The target is a peptidoglycan-binding domain-containing protein from Thiolapillus sp., and the sequence here may be a single domain of it.

Target sequence: MVRGPCPDNPLAIIQTMLRLLGYDIEGATGRLDSKTLAAIESYQRKHNIPPGKLSRQALLEHIFQYVRSNNFILTEKQ

The binding site spans helices, nearby loops and a strand near the target's C-terminus. The binder is a nanobody, numbered sequentially along its chain and not by an antibody scheme.

Starting nanobody: QVQLQESGGGLVQAGGSLRLSCAASGSLSSSNLVGWYRQAPGKQREFVAISVQRFTLTAGSVKGRFTISRDNAKNTVYLQMNSLEPEDTAVYYCNVIVRGREYWGQGTQVTVSA

Here is the predicted structure of the unmutated complex.
């Protein structure tokens, strides 16, 4: 990894998961753009999560738990 | 820039198996998201499976039949498809995310005959 700013990998995964759930996301860039922010805010409102309550990793884990209930099969290795 | 090349598609009878491969020209690590999507004629592209870190997510419609795997040393992503059905007929696309950019292969045709 080159020193300097790198895309936030948990955010890129969040963007991918939110796109799978039908949110309007342009790309899984790892950067917080306006569509990504709007999608995260919409997800949080739907799930009664106060803004700022969850870290990015915790938000990702919340989304993983939710997608299990939407005909996706989540498998965690080891 | 990452180039992706899919292979392993073809014509197969219902109930059969295929293994798709996707060779990436750049290095992949477990932190890079890799995935498979498919598009049948007249339909929108749909999610099949992704793998990232220790997690795998698979569409419910292919539960128990398709398995995504990866060999990071070979920079290759696989999709093992078992118990194929005519409804699985589609072009299958490999997808990876590296340093905030999405890359897509050109696709490989899978045709499942009754």
């Amino acid at each position: 990894m080159v020193r300097g700013p790198c895309p936030d990998n948990p955010l890129a995964i969040i963007q991918t998961m939110l796109r799978l759930l039908g949110y309007d996301i342009e790309g899984a860039t790892g950067r917080l753009d306006s569509k990504t922010l709007a999608a995260i805010e919409s997800y949080q409102r739907k799930h009664n999560i106060p803004p700022g309550k969850l870290s990015r990793q915790a938000l990702l884990e919340h989304i993983f738990q939710y997608v299990r209930s939407n005909n996706f099969i989540l498998t965690e290795k080891q | 820039q990452v180039q992706l090349q899919e292979s392993g598609g073809g014509l197969v009878q219902a109930g059969g198996s295929l293994r798709l491969s996707c060779a990436a020209s750049g290095s992949l690590s477990s932190s890079n998201l890799v995935g498979w999507y498919r598009q049948a004629p007249g339909k929108q592209r749909e999610f099949v499976a992704i793998s990232v870190q220790r997690f795998t997510l698979t569409a419910g419609s292919v539960k128990g039949r398709f398995t995504i795997s990866r060999d990071n040393a070979k920079n290759t992503v696989y999709l093992q498809m078992n118990s194929l059905e005519p409804e699985d007929t589609a072009v299958y696309y490999c997808n990876v995310i590296v340093r905030g950019r999405e890359y897509w292969g050109q696709g490989t045709q899978v045709t499942v005959s009754a």

All structures and outcomes here come from computation, with nothing measured in the laboratory. Each variant carries a mutation in the binder and is compared with the parent, the best design up to that point.

## Variant L57V

Problem: Binder L57, in CDR2, packs against target M17, V67, F72 and L74. What does L57V do?

Solution: The modelled interface improves, and this variant becomes the parent. Valine keeps F72 and L74 but gives up M17 and V67, while binder Q53 gains a hydrogen bond to target Q57. A shorter hydrophobic side chain may let CDR2 settle more comfortably.

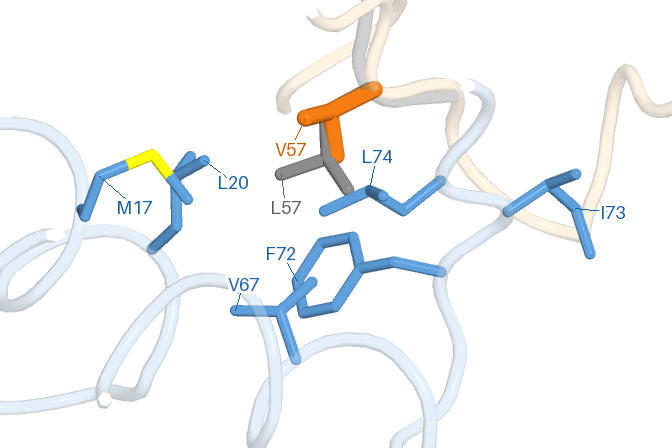
L57V near target M17, V67, F72 and L74, with the old side chain gray, the new one orange and target residues blue. Here and below, any dashes link polar atoms that lie close in one sampled model; the text follows the consensus of the predictions, so the two can differ.

## Variant G100L

Problem: Binder G100, in CDR3, only grazes target A12, A28, T29 and G30. Does G100L help or hurt?

Solution: The modelled interface deteriorates, so the parent stays. Leucine reaches target N9 and binder R54 gains contact with target K77, but binder E102 stops packing against target A28. The loop may depend on glycine's small size or flexibility.

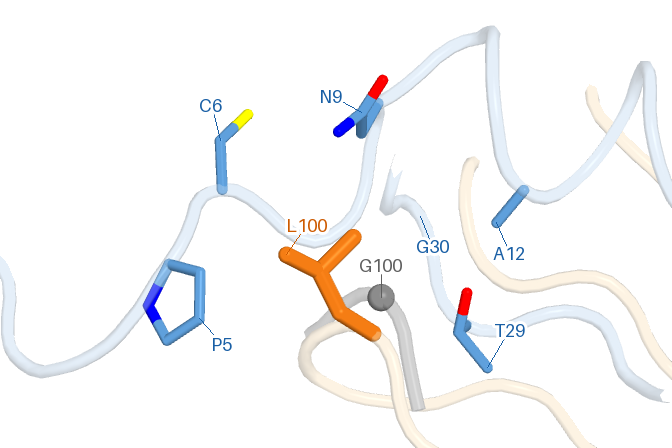
G100L beside target N9, A12, T29 and G30.

## Variant R54M

Problem: Binder R54, in CDR2, forms salt bridges with target E61 and E76, packs against E76 and shares a backbone hydrogen bond with K77. How does R54M fare?

Solution: The modelled interface deteriorates sharply, and the mutation is dropped. The nanobody shifts position, leaving methionine just brushing target G4 and R68. Binder V57 picks up target V67, but binder Q53 loses its bond to target Q57. The positive charge probably anchors the loop against the glutamates.

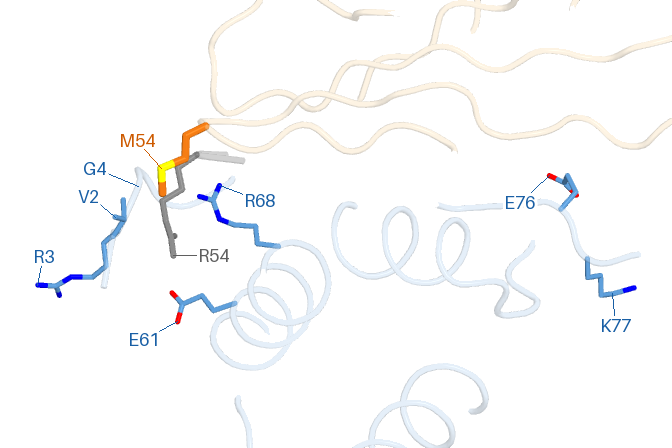
R54M with target G4, E61, R68, E76 and K77.

## Variant T56I

Problem: Binder T56, in CDR2, pairs backbone to backbone with target T75. What follows from T56I?

Solution: This mutation improves the modelled interface, making L57V+T56I the parent. Isoleucine preserves the backbone bond and adds packing against target K77. Like threonine, it is beta-branched and suits a strand, and its hydrocarbon probably fits better along lysine's nonpolar stem.

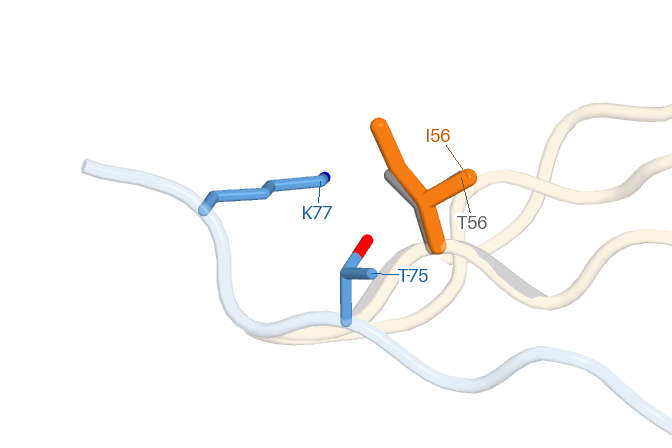
T56I next to target T75 and K77.

## Variant N32H

Problem: The backbone of binder N32, in CDR1, hydrogen-bonds to target D8. What is the effect of N32H?

Solution: A large deterioration of the modelled interface rules it out. Histidine hardly reaches D8. Although binder S31 gains contact with target P7, binder S51 and Q53 lose their bonds to target K77, and binder V57 leaves target L74. The bulkier ring seems to disturb neighbouring CDR2 as well.

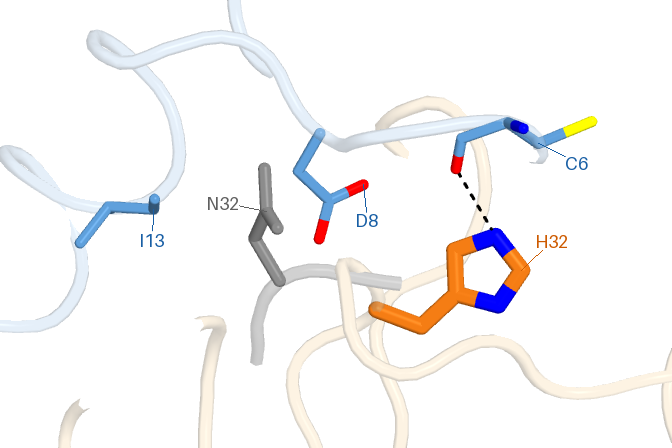
N32H among target C6, D8 and I13.

## Variant Q53I

Problem: Binder Q53, in CDR2, packs against target I13 and F64, hydrogen-bonds to Q57 and binds K77 through its backbone. What happens with Q53I?

Solution: The modelled interface deteriorates markedly, and glutamine stays. Isoleucine keeps I13, F64 and K77 and adds target P7, but its side chain cannot hydrogen-bond to Q57. Binder V52 also loses target I13. The added hydrophobic contact apparently cannot replace the polar one.

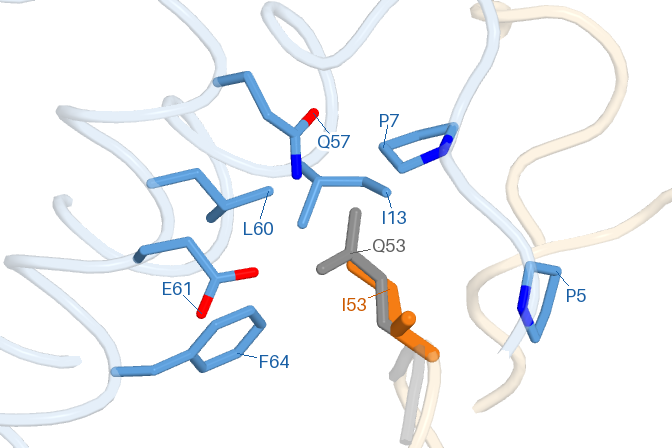
Q53I with target P7, I13, Q57 and F64.

## Variant S51D

Problem: Binder S51, in CDR2, hydrogen-bonds to target K77. How does S51D compare?

Solution: With aspartate the modelled interface deteriorates, so serine is retained. D51 packs against K77 and forms a salt bridge with it, while binder I50 and V57 gain target L20 and M17, respectively. However, binder L33, Q53 and I97 lose their respective contacts with target T16, Q57 and A12. Accommodating the ion pair probably costs more than it returns.

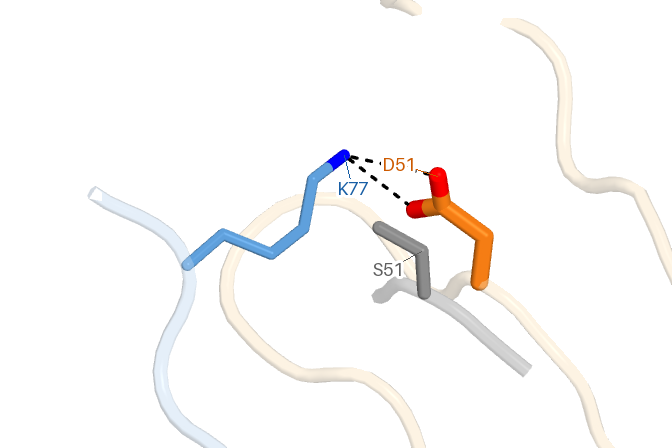
S51D beside target K77.

## Variant R54K

Problem: Binder R54 bridges target E61 and E76 and has a backbone bond to K77. What does R54K change?

Solution: The modelled interface deteriorates, leaving the parent in place. Lysine keeps the contacts with E76 and K77 but loses the salt bridge to E61. Charge alone seems insufficient, since arginine's longer side chain and broad guanidinium group can span the glutamates.

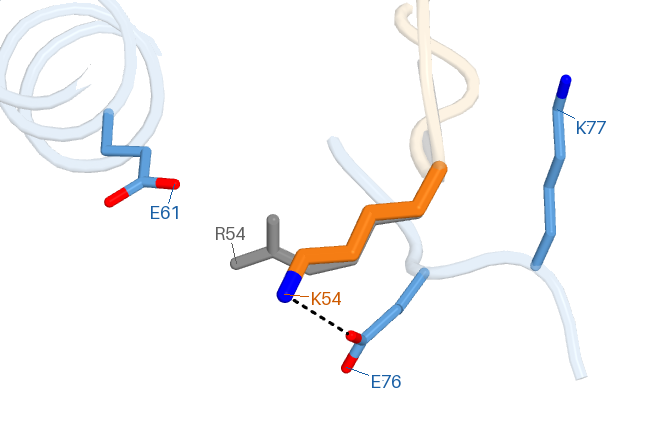
R54K near target E61, E76 and K77.

## Variant F55Y

Problem: Binder F55, in CDR2, rests against target F64, L74 and E76. What comes of F55Y?

Solution: Tyrosine improves the modelled interface, and L57V+T56I+F55Y becomes the parent. The ring keeps its packing and adds target E61, and new hydrogen bonds reach E61 and Q65. Binder V57 loses target L74. The hydroxyl likely pays off because polar partners lie at the rim of this hydrophobic patch.

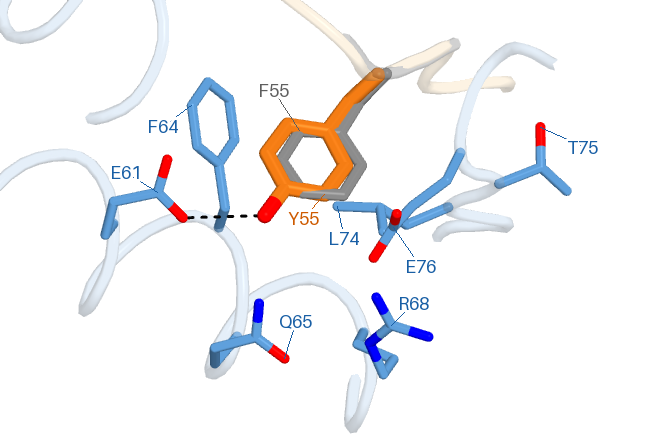
F55Y among target E61, F64, Q65, L74 and E76.

## Variant I97N

Problem: Binder I97, in CDR3, packs against target A12. How does the design respond to I97N?

Solution: The modelled interface deteriorates greatly, so isoleucine remains. Asparagine trades that packing for a hydrogen bond to the backbone of target A28. Meanwhile binder E102 loses its own bond and packing with A28, and binder Y55 loses its bond to target Q65. The new polar group may displace E102 while leaving a nonpolar surface uncovered.

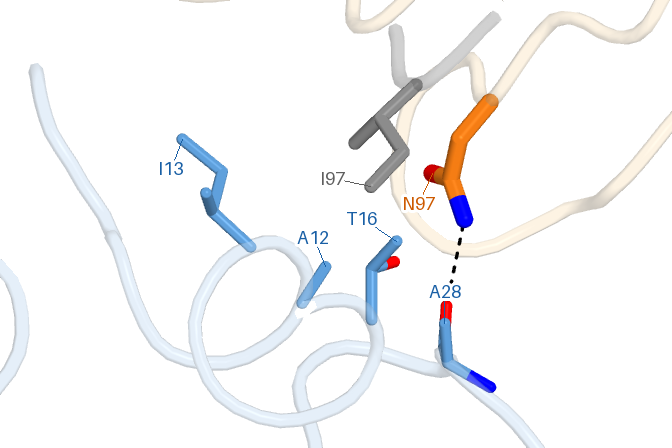
I97N with target A12, I13, T16 and A28.

## Variant I56V

Problem: Binder I56 pairs with the backbone of target T75 and lies against K77. Where does I56V leave the design?

Solution: The modelled interface is essentially unchanged, and the parent keeps isoleucine. Valine makes the same contacts, suggesting that a beta-branched hydrophobic residue is enough and the extra carbon matters little.

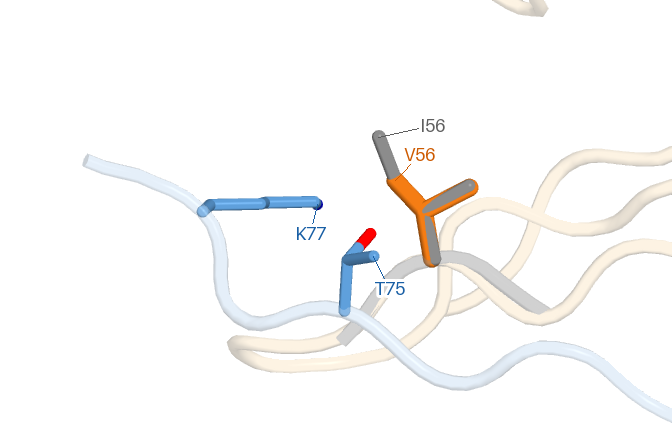
I56V alongside target T75 and K77.

## Variant Q53D

Problem: In the current parent, binder Q53 packs against target I13 and hydrogen-bonds to Q57 and, by its backbone, K77. What does Q53D do?

Solution: Here the modelled interface deteriorates, and the mutation is set aside. Aspartate loses I13 and only skims Q57 and K77. Binder V57 gains target F64, but binder Y55 loses its bond to target Q65. Though polar, aspartate is probably too short to do glutamine's job.

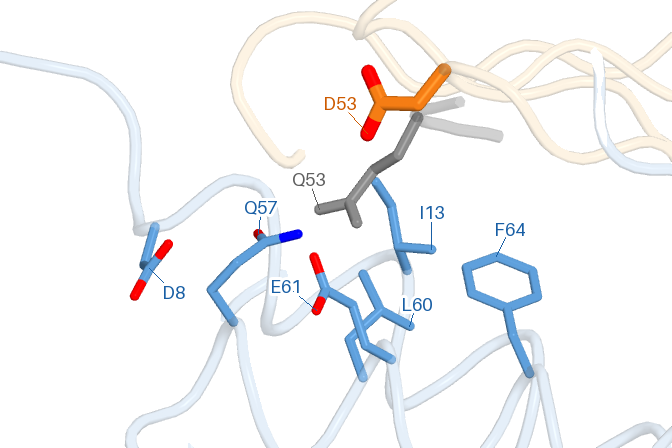
Q53D near target I13, Q57, E61 and F64.

## Variant V52I

Problem: Binder V52, in CDR2, sits against target I13 and F64. What is the result of V52I?

Solution: The modelled interface deteriorates steeply, so valine stays. Isoleucine keeps these contacts and adds target M17, yet binder L33 loses target I13, binder Q53 loses its bond to target Q57, and binder Y55 stops packing against target E61. The site appears so snug that an extra carbon pushes neighbours away.

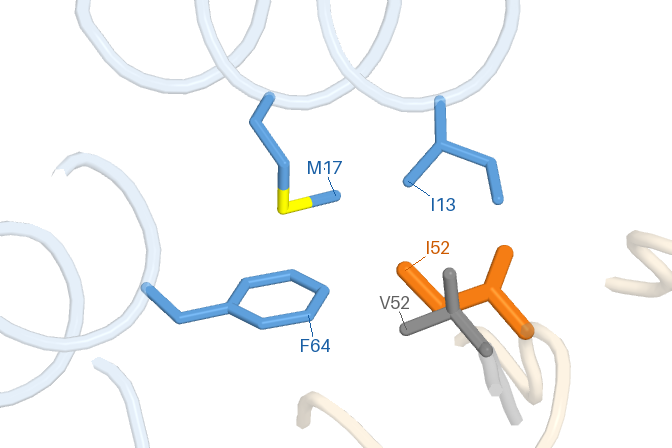
V52I against target I13, M17 and F64.

## Variant Q53F

Problem: Binder Q53 contacts target I13, Q57 and K77. How does the aromatic replacement Q53F fare?

Solution: Phenylalanine causes a large deterioration of the modelled interface and is not kept. It packs against target P7, I13 and L60 and retains the backbone bond to K77, but the Q57 bond disappears. Binder Y55 also loses packing with target E61 and its bond to Q65. Every replacement tried here forfeits the Q57 bond, suggesting that glutamine's reach and amide both matter.

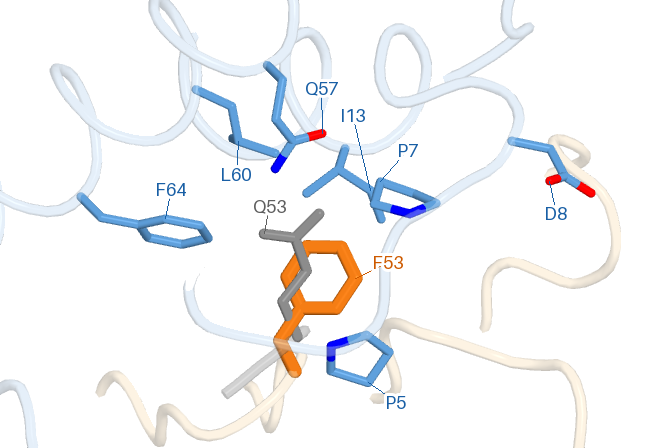
Q53F among target P7, I13, Q57 and L60.

## Variant S30Y

Problem: Binder S30, in CDR1, makes no consistent contact with the target. What follows from S30Y?

Solution: The modelled interface holds about level, and the parent is unchanged. Tyrosine finds no lasting partner either, and binder L33 loses target I13 at little apparent cost. This position probably lies outside the working interface.

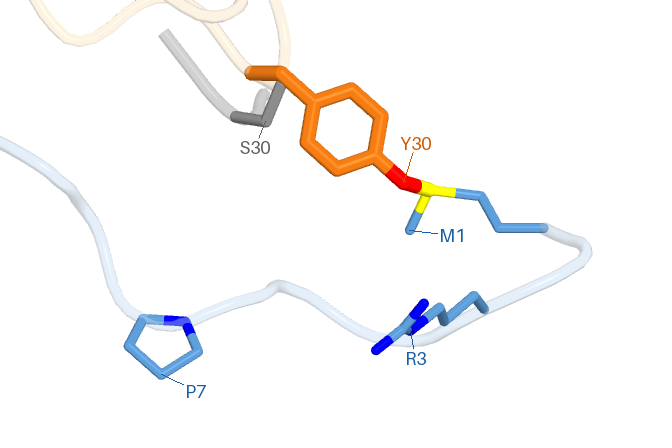
S30Y with target M1, R3 and P7.

## Variant G100P

Problem: Binder G100 lightly touches target A12, A28, T29 and G30. What is the effect of G100P?

Solution: The modelled interface deteriorates severely, and glycine remains. Proline packs against target R31, which does not by itself explain the decline. As with leucine, the loop may lose a shape or close approach that glycine allows.

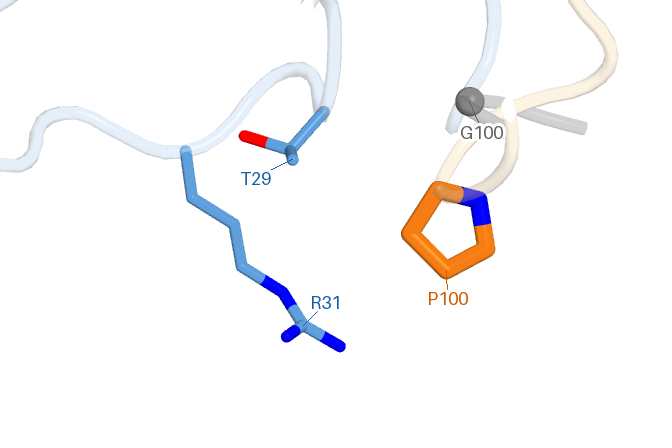
G100P near target T29 and R31, with the old binder superimposed on the new pose.

## The resulting design

The best design overall is L57V+T56I+F55Y. Its modelled interface is much improved over the start and is predicted with confidence.

Final nanobody: QVQLQESGGGLVQAGGSLRLSCAASGSLSSSNLVGWYRQAPGKQREFVAISVQRYIVTAGSVKGRFTISRDNAKNTVYLQMNSLEPEDTAVYYCNVIVRGREYWGQGTQVTVSA

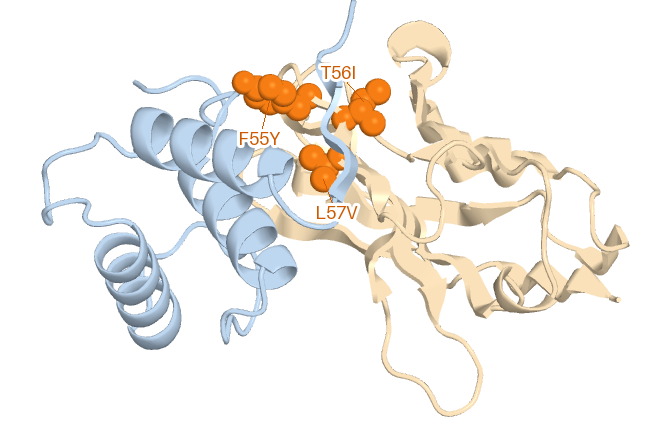
The whole final complex, with the target pale blue, the binder pale orange and side chains that differ from the start as orange spheres.

## What this target wants from a binder

The predictions favor an interface centred on CDR2, where binder R54, I56, T58 and adjoining framework G60 make backbone bonds along target N71 to K77. Position 54 does best with arginine, spanning target E61 and E76, and position 55 with tyrosine, which covers F64 and L74 while bonding to E61 and Q65. Isoleucine or valine suits 56, against target K77, and valine suits 57, against F72. The models also prefer serine at 51, a snug valine at 52 and glutamine at 53, reaching target Q57.

Outside CDR2, they favor asparagine at 32 near target D8, hydrophobic isoleucine at 97 against A12, and glycine at 100. Binder L33, F47 and K63 supply further packing and E102 forms a salt bridge with target R19, though these positions are untested.

The predictions argue against extra bulk at 32, 52 or 100, aspartate at 51, a polar residue at 97, and replacing Q53 or R54. A new contact tends to help when the surrounding network largely survives, and to disappoint when it displaces established hydrogen bonds and packing.